Mutating a nanobody against Cydia dynein regulatory complex protein 8-like

The target is dynein regulatory complex protein 8-like from Cydia, possibly a single domain of it: MAKNEPKIQANNDMEKKIMEEFEVFDHSGKQVVDVREIGTILRSLGCCPTEAEVQEVILATENKEATGNIPLSNFLPYMCKVLMEHR

The starting nanobody and first template, numbered sequentially along its chain: QVQLQESGGGLVQAGGSLRLSCAASGTTVSDNYMGWYRQAPGKEREFVATILTDSLTIYADSVKGRFTISRDNAKNTVYLQMNSLKPEDTAVYYCAVKVSPGGDVLYDPDYWGQGTQVTVSS

Backbone model:
């Protein structure tokens, strides 16, 4: 399948906040972050994750090849679901 | 057994509109990542749109502003409203669902429909 890296746009304040904090660590500009940044991103969103919770996010959102990269297209929908469930 | 059935394809003049439907069974559309994909002759299949919640949708840049994905949870059905159609939109359109954990939400769906042909004449 062709990978047409879409530019994702926020539709509400929660999505906007998630994308803003993710973007801080998107050094390549390709809407991807290193797995090692996830803990920091979660804390910047106001979460207090355990190490196990950070690993759970990584497992759910890391790219298919498991190369240590997390695409925004995996992270955003996951975090929206998680944050809605904890309200 | 997950089954996806697309309908609503056809021939339409450029500038026209079509609405595709994807009826799902064996999975619940509101619990999973549902999407539309397309494959034009001689090209790889490409992502078109994904719906995650009624408010969280993702579109390919080539269709943004013209196409709208939506769902009717009571009918377990996903829709693609296609407006301002161009000849470049000519393709077989597939509905797909991702139910498995891990992998890429946009590029790694688990189950596919059979496809419905959309042809846009100039």
């Amino acid at each position: 399948m062709a990978k047409n890296e879409p530019k994702i746009q926020a539709n509400n304040d929660m999505e906007k906040k998630i994308m803003e904090e993710f973007e801080v660590f998107d050094h390549s500009g390709k809407q991807v972050v290193d797995v090692r940044e996830i803990g920091t991103i979660l804390r910047s969103l106001g979460c207090c994750p355990t190490e196990a919770e950070v690993q759970e996010v990584i497992l759910a959102t890391e790219n298919k090849e498991a190369t240590g990269n997390i695409p925004l297209s995996n992270f955003l929908p996951y975090m929206c679901k998680v944050l809605m469930e904890h309200r | 057994q997950v089954q996806l059935q697309e309908s609503g394809g056809g021939l339409v003049q450029a500038g026209g509109s079509l609405r595709l439907s994807c009826a799902a069974s064996g999975t619940t559309v509101s619990d999973n990542y549902m999407g539309w994909y397309r494959q034009a002759p001689g090209k790889e299949r490409e992502f078109v749109a994904t719906i995650l919640t009624d408010s969280l949708t993702i579109y390919a840049d080539s269709v943004k502003g013209r196409f709208t994905i939506s769902r009717d949870n009571a009918k377990n059905t996903v829709y693609l409203q296609m407006n301002s159609l161009k000849p470049e939109d000519t393709a077989v359109y597939y509905c797909a669902v991702k139910v498995s954990p891990g992998g890429d939400v946009l590029y790694d769906p688990d189950y596919w429909g059979q496809g419905t042909q959309v042809t846009v004449s100039s």

All structures and binding outcomes here are predictions from computed models of the interface, not measurements.

1. Binder L106, in CDR3, packs against target P6 and S73. What does L106M do to the complex? Result: It is predicted to destabilize the complex greatly, and the template is unchanged. The candidate has no reliable modelled position, so its contacts are unknown. Methionine is also hydrophobic, which suggests that leucine's particular shape matters here.

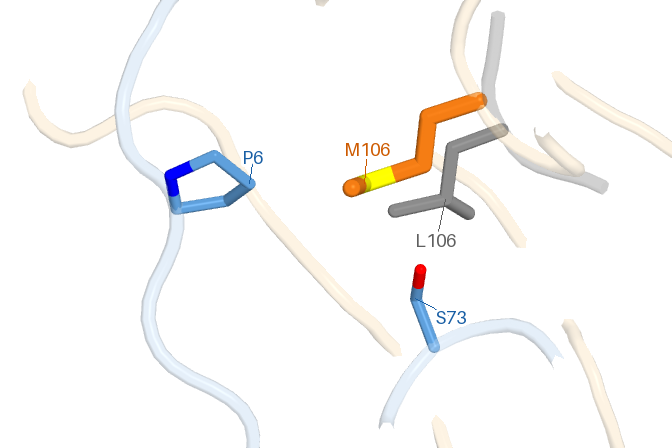
L106M beside target P6 and S73, with the old side chain in gray, the new one in orange and target residues in blue. Only one of the repeated predictions is pictured each time, with dashes for its possible hydrogen bonds; the text counts only contacts that most of the models share.

2. In the binder's CDR2, L52 rests on target P77. How does L52A affect binding? Result: Predicted affinity is far lower, and the mutation is dropped. The model cannot place this candidate with confidence. Alanine's lone methyl group is probably too small to cover the nonpolar proline ring.

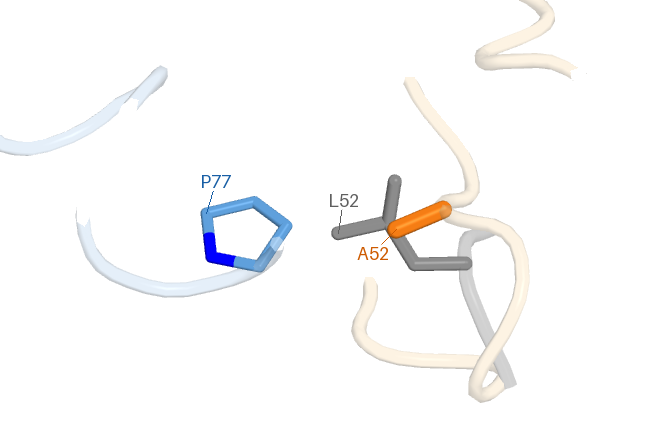
L52A shown with target P77.

3. Binder Y107, in CDR3, lies against target K3. What follows from Y107W? Result: The mutation is predicted to boost binding, and this candidate becomes the template. W107 keeps the packing against target K3 and extends it to N4. The larger indole ring likely covers more of the target's N-terminal loop while preserving a flat aromatic face.

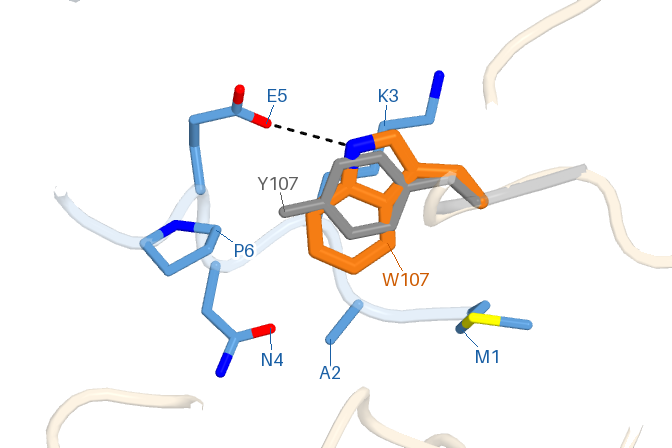
Y107W alongside the target stretch from M1 to P6.

4. Binder G102, in CDR3, only grazes target A60. How does G102T compare with the template? Result: Predicted affinity is lower, so glycine stays. T102 brushes target L59 and A60 without making a substantial contact. A beta-branched residue may restrict a backbone shape that glycine adopts easily, while offering little in return.

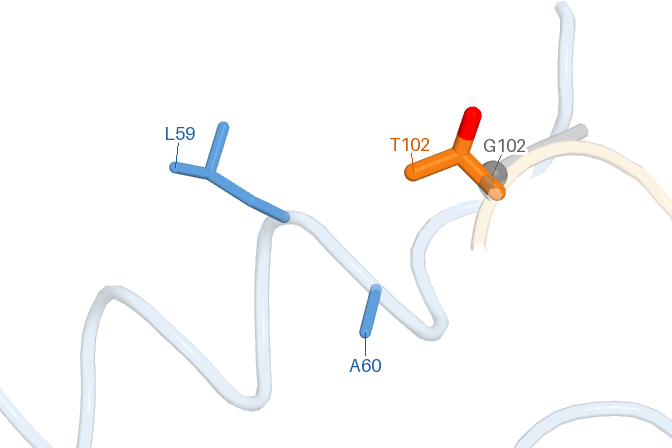
G102T near target L59 and A60.

5. Binder S55, in CDR2, makes a backbone hydrogen bond to target N11 and also hydrogen bonds to N12. What is expected of S55R? Result: It is predicted to diminish binding sharply and is not kept. No dependable bound arrangement emerges. The long, charged arginine may be hard to accommodate where CDR2 approaches this target loop.

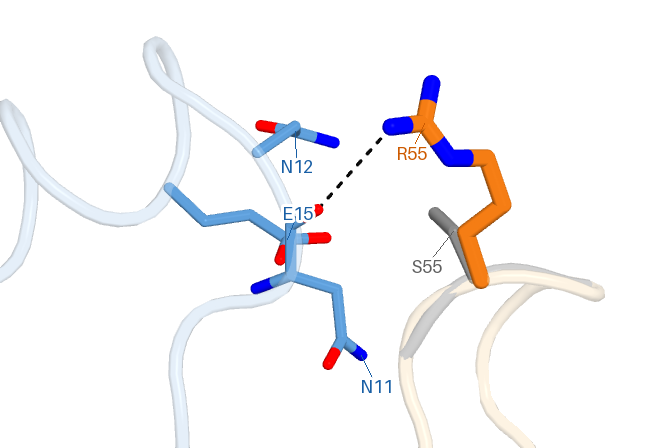
S55R with target N11, N12 and E15.

6. Binder L52 still packs against target P77. What happens with L52R? Result: The candidate has much lower predicted affinity, and the template stands. Its placement is too uncertain to assign contacts. A plausible reason is that arginine brings extra length and a charge that needs solvation to a spot suited to nonpolar packing.

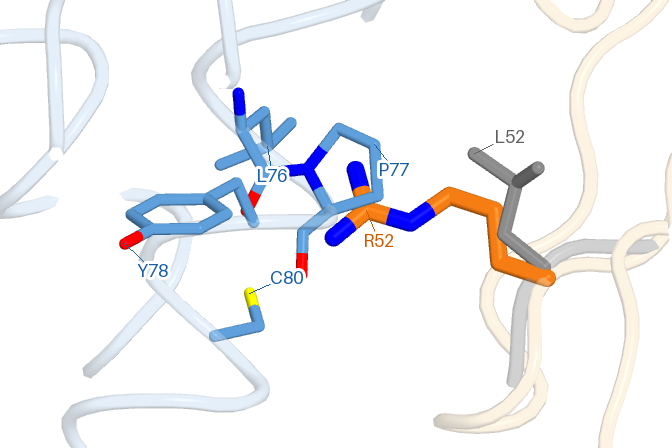
L52R laid onto the template's pose, with target L76, P77, Y78 and C80.

7. Binder D108, in CDR3, packs against target K64 and forms a salt bridge with it. How does D108N fare? Result: It is predicted to destabilize the complex severely, so aspartate is retained. The model settles on no trustworthy pose. Asparagine is about the same size but neutral, which points to the charge pairing with the lysine as the important feature.

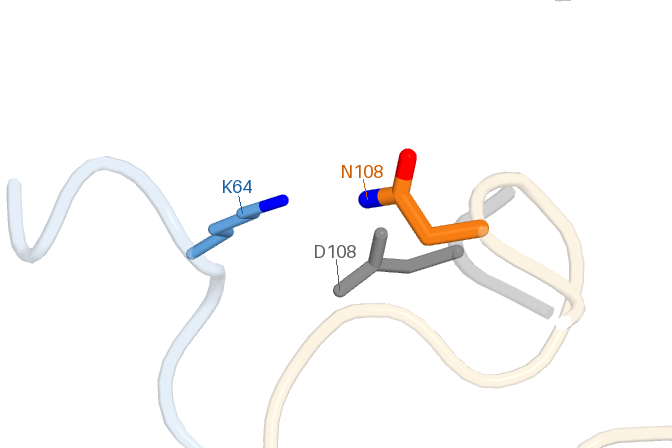
D108N next to target K64.

8. Binder D104, in CDR3, hydrogen bonds to target N74 and the backbone of target K64, while sitting near the like charge of target E65. What does D104M do? Result: Predicted affinity falls steeply, and the candidate is set aside. Its contacts cannot be read reliably. Methionine removes the possible repulsion, but giving up aspartate's compact, hydrogen-bonding side chain probably costs more.

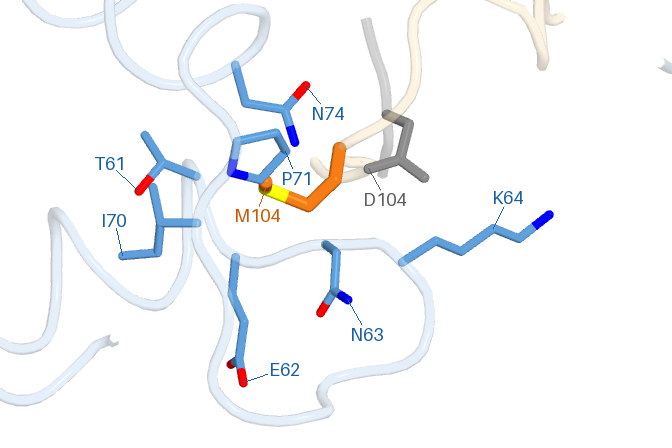
D104M superimposed on the template's pose, among target residues including E62, K64, P71 and N74.

9. The template's D104 has the same bonds to target K64 and N74, with target E65 nearby. What is the effect of D104N, which turns the acid into an amide? Result: This too is predicted to diminish binding greatly, leaving no well-defined pose, and D104 stays. Similar size and polarity appear insufficient. The site may need the carboxylate's charge or its ability to accept hydrogen bonds at either oxygen.

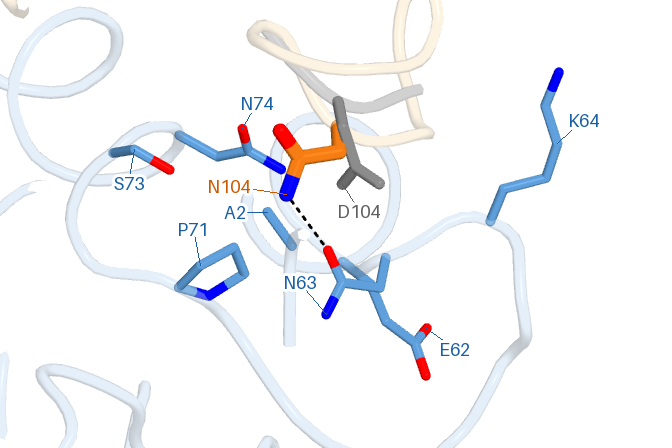
D104N with nearby target residues including N63, K64, S73 and N74.

10. Binder T57, in CDR2, makes only glancing contact with target N11. How does T57Q affect the complex? Result: It is predicted to stabilize the complex and joins Y107W in the template. Q57 still only skims target N11, so the contacts do not explain the gain.

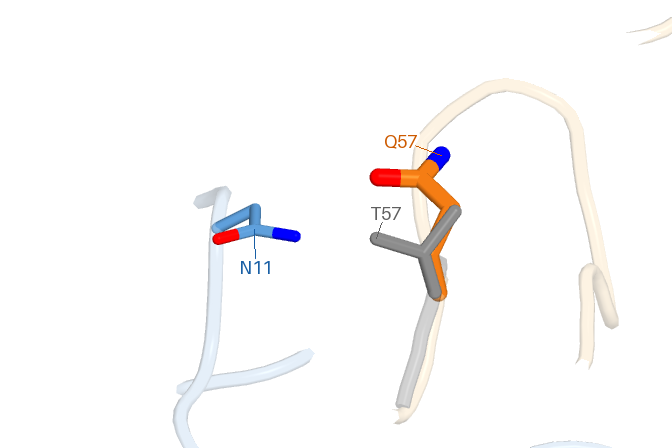
T57Q beside target N11.

11. In the updated template, binder L52 continues to rest on target P77. What comes of L52V? Result: Predicted affinity is higher, and the mutation is carried forward. V52 packs against target P77 and K81 and makes a backbone hydrogen bond to K81. Elsewhere, binder V105 gains packing against target P77 while binder L56 loses it. The shorter, still hydrophobic valine may let the binder's loops settle differently against this helix.

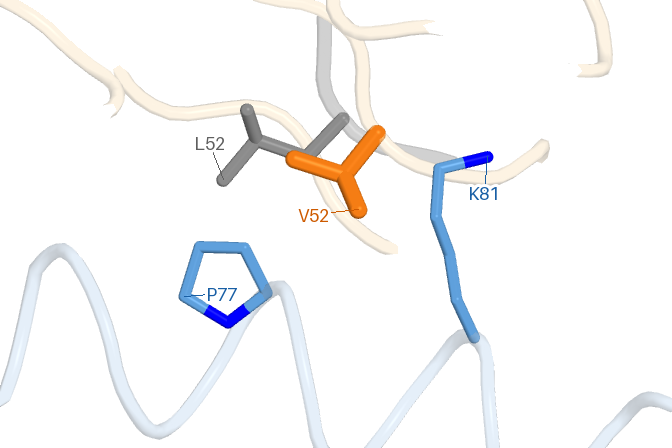
L52V with target P77 and K81.

12. Binder L106 remains against target P6 and S73. How does the candidate with L106T compare? Result: Its predicted affinity is far below the template's, and leucine is kept. No convincing bound structure is obtained. Threonine is shorter and more polar, so it probably fills the space poorly. Taken with L106M, this suggests a need for both hydrophobicity and the matching shape.

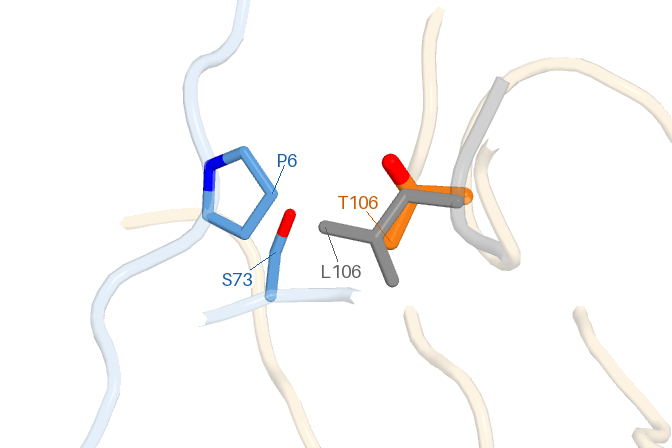
L106T near target P6 and S73.

13. Binder L56, in CDR2, packs against target E15, L76 and C80. What does L56F change? Result: It is predicted to diminish binding and is not adopted. F56 retains those neighbours and adds target I8 and P77. However, binder S55 loses its hydrogen bond to target E15, and binder V105 loses its packing against target P77. The bulkier ring may gain local contact at the expense of the wider fit.

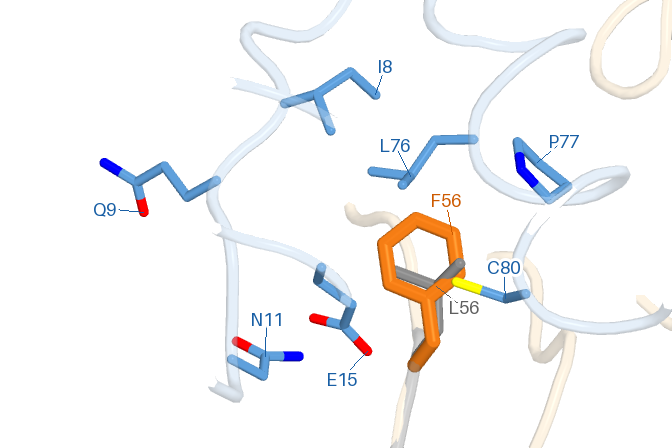
L56F among target residues including I8, E15, L76, P77 and C80.

14. Binder Y33, in CDR1, lies against target P77 and K81. What is the outcome of Y33M? Result: The mutation is predicted to destabilize the complex strongly, so tyrosine remains. M33 packs against target P77 but no longer against K81, and binder V105 also loses its packing on that proline. A flexible chain seems a poor substitute for a broad, rigid ring across this helix surface.

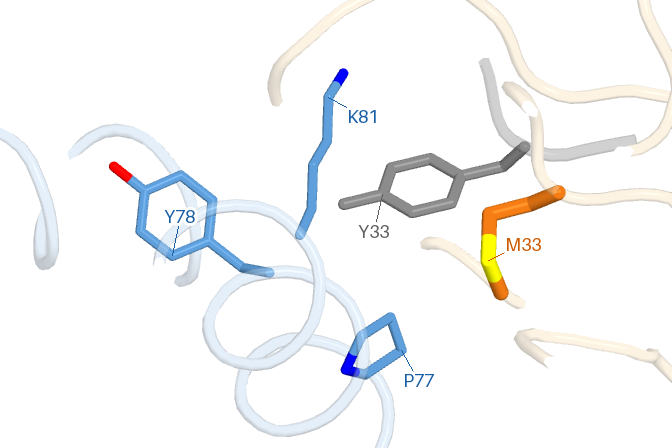
Y33M with target P77, Y78 and K81.

15. Binder G103, in CDR3, lightly touches target E62, K64 and N74. How does G103R influence binding? Result: Predicted affinity is much lower, and the template is unchanged. The candidate's position is unresolved, so there is no evidence of a salt bridge to target E62. The binder loop may depend on glycine's flexibility or lack room for a large side chain.

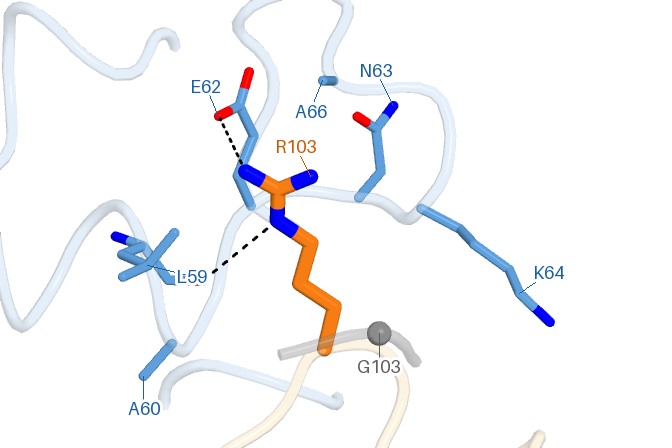
G103R near target residues including A60, E62, N63 and K64.

16. Binder S55 now hydrogen bonds to target N12 and E15, alongside its backbone bond to target N11. What happens with S55N? Result: Predicted affinity is essentially unchanged, and the template keeps serine. N55 has only marginal contact with these residues. The lost bonds may therefore contribute little overall, and the penalty for S55R more likely reflects arginine's size or charge.

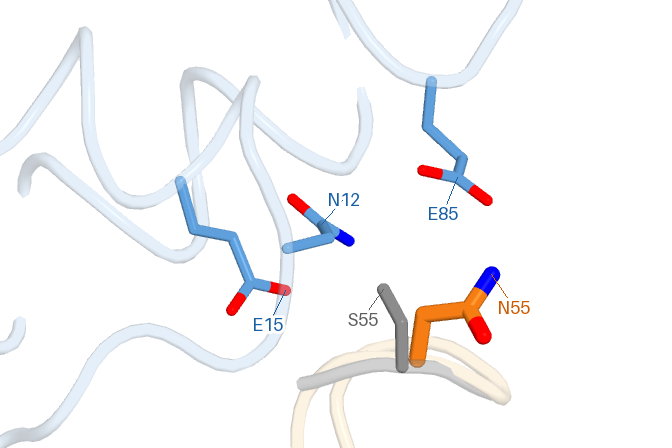
S55N with target N12, E15 and E85.

17. Binder Y33 still spans target P77 and K81. How does Y33L fare? Result: It is predicted to diminish binding and is discarded. L33 scarcely reaches target P77. Binder S55 loses its bonds to target N11 and N12, and binder V105 no longer packs against target P77. This again suggests a preference for the ring, although the contacts do not explain why leucine costs less than methionine.

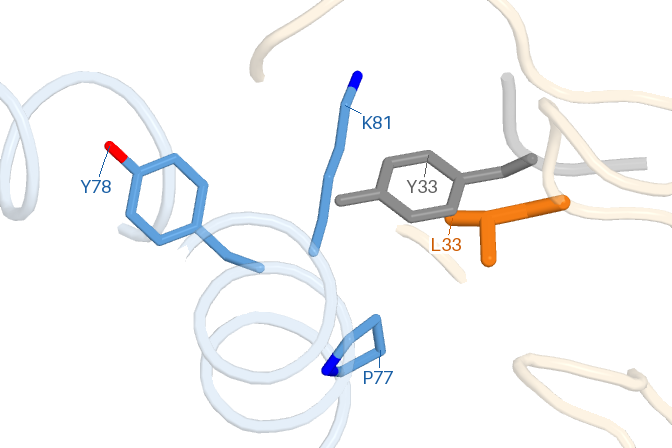
Y33L beside target P77, Y78 and K81.

18. Binder I58, in CDR2, packs against target P6 and I8. What does I58H do to the complex? Result: A large destabilization is predicted, and isoleucine stays. The model gives no secure placement for the candidate. Histidine's flat, polar ring is probably a poor match for these nonpolar target side chains.

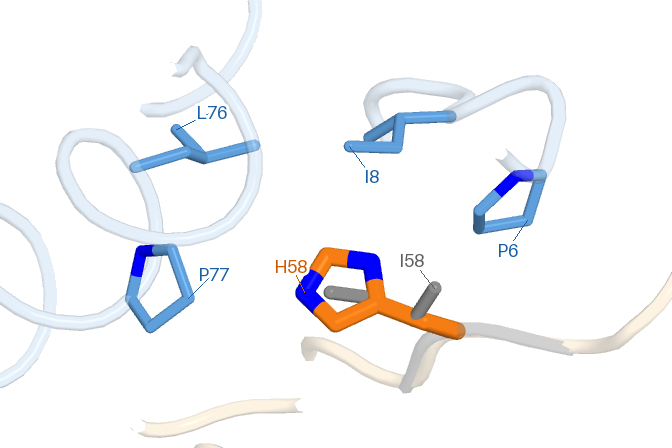
I58H overlaid on the template's pose, with target P6, I8, L76 and P77.

19. In the current template, binder W107 lies along target K3, N4, E5 and P6. What is expected of W107E? Result: It is predicted to diminish binding drastically, so tryptophan is retained. The new contacts cannot be assigned with confidence. Glutamate could in principle pair with target K3, but it gives up the broad aromatic surface and may be repelled by target E5.

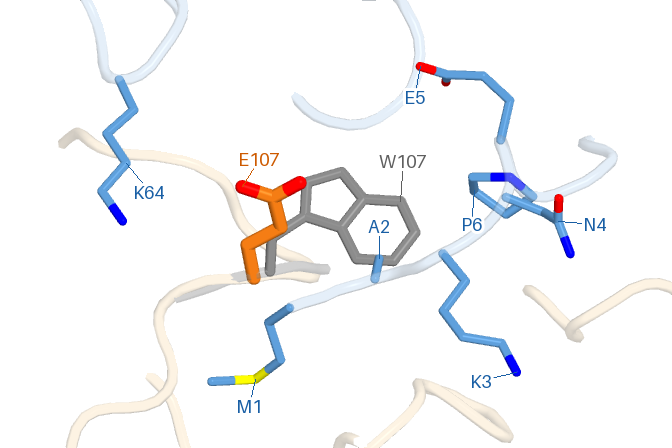
W107E with target M1 through P6 and target K64.

The best design carries Y107W+T57Q+L52V, has a confidently modelled interface, and is far higher in predicted affinity than the starting nanobody: QVQLQESGGGLVQAGGSLRLSCAASGTTVSDNYMGWYRQAPGKEREFVATIVTDSLQIYADSVKGRFTISRDNAKNTVYLQMNSLKPEDTAVYYCAVKVSPGGDVLWDPDYWGQGTQVTVSS

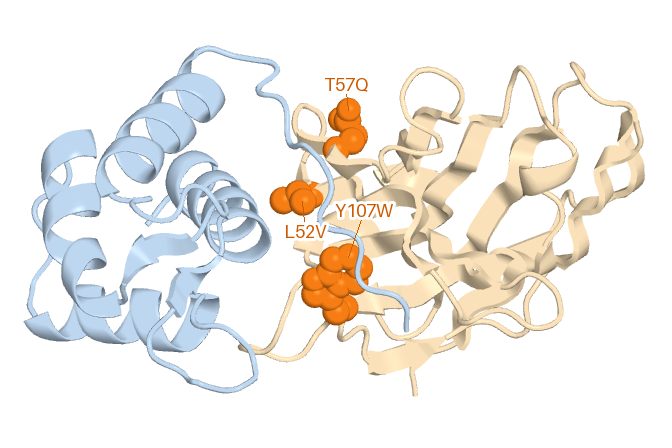
The whole final complex, with the target in pale blue, the binder in pale orange and the side chains that differ from the start as orange spheres.

For this target, the predictions favor closely fitted packing against the N-terminal loop and the helix around P77. Along the loop, they favor a large aromatic at binder position 107, where tryptophan outperforms tyrosine, and the branched hydrophobic binder residues L106 and I58 around target P6. On the helix, they favor the ring of binder Y33 and a compact hydrophobic residue at binder position 52, with valine ahead of leucine and far ahead of alanine or arginine. Leucine is preferred to phenylalanine at binder position 56.

Around target K64, the predictions favor aspartate at binder positions 104 and 108, the former for its hydrogen bonds and the latter for its salt bridge, judging by the modelled contacts. Even asparagine replaces neither. Glycine is favored over the replacements tried at binder positions 102 and 103. Binder position 55 accepts serine or asparagine, and glutamine is favored at 57 without an evident contact to account for it.

The changes to avoid, according to the predictions, are arginine at binder positions 52, 55 or 103, polar replacements at 58, 106 or 107, loss of the ring at 33, and neutralization of D104 or D108. Touching more of the target does not by itself raise predicted affinity, so each side chain is best judged together with its effect on the neighbouring contacts.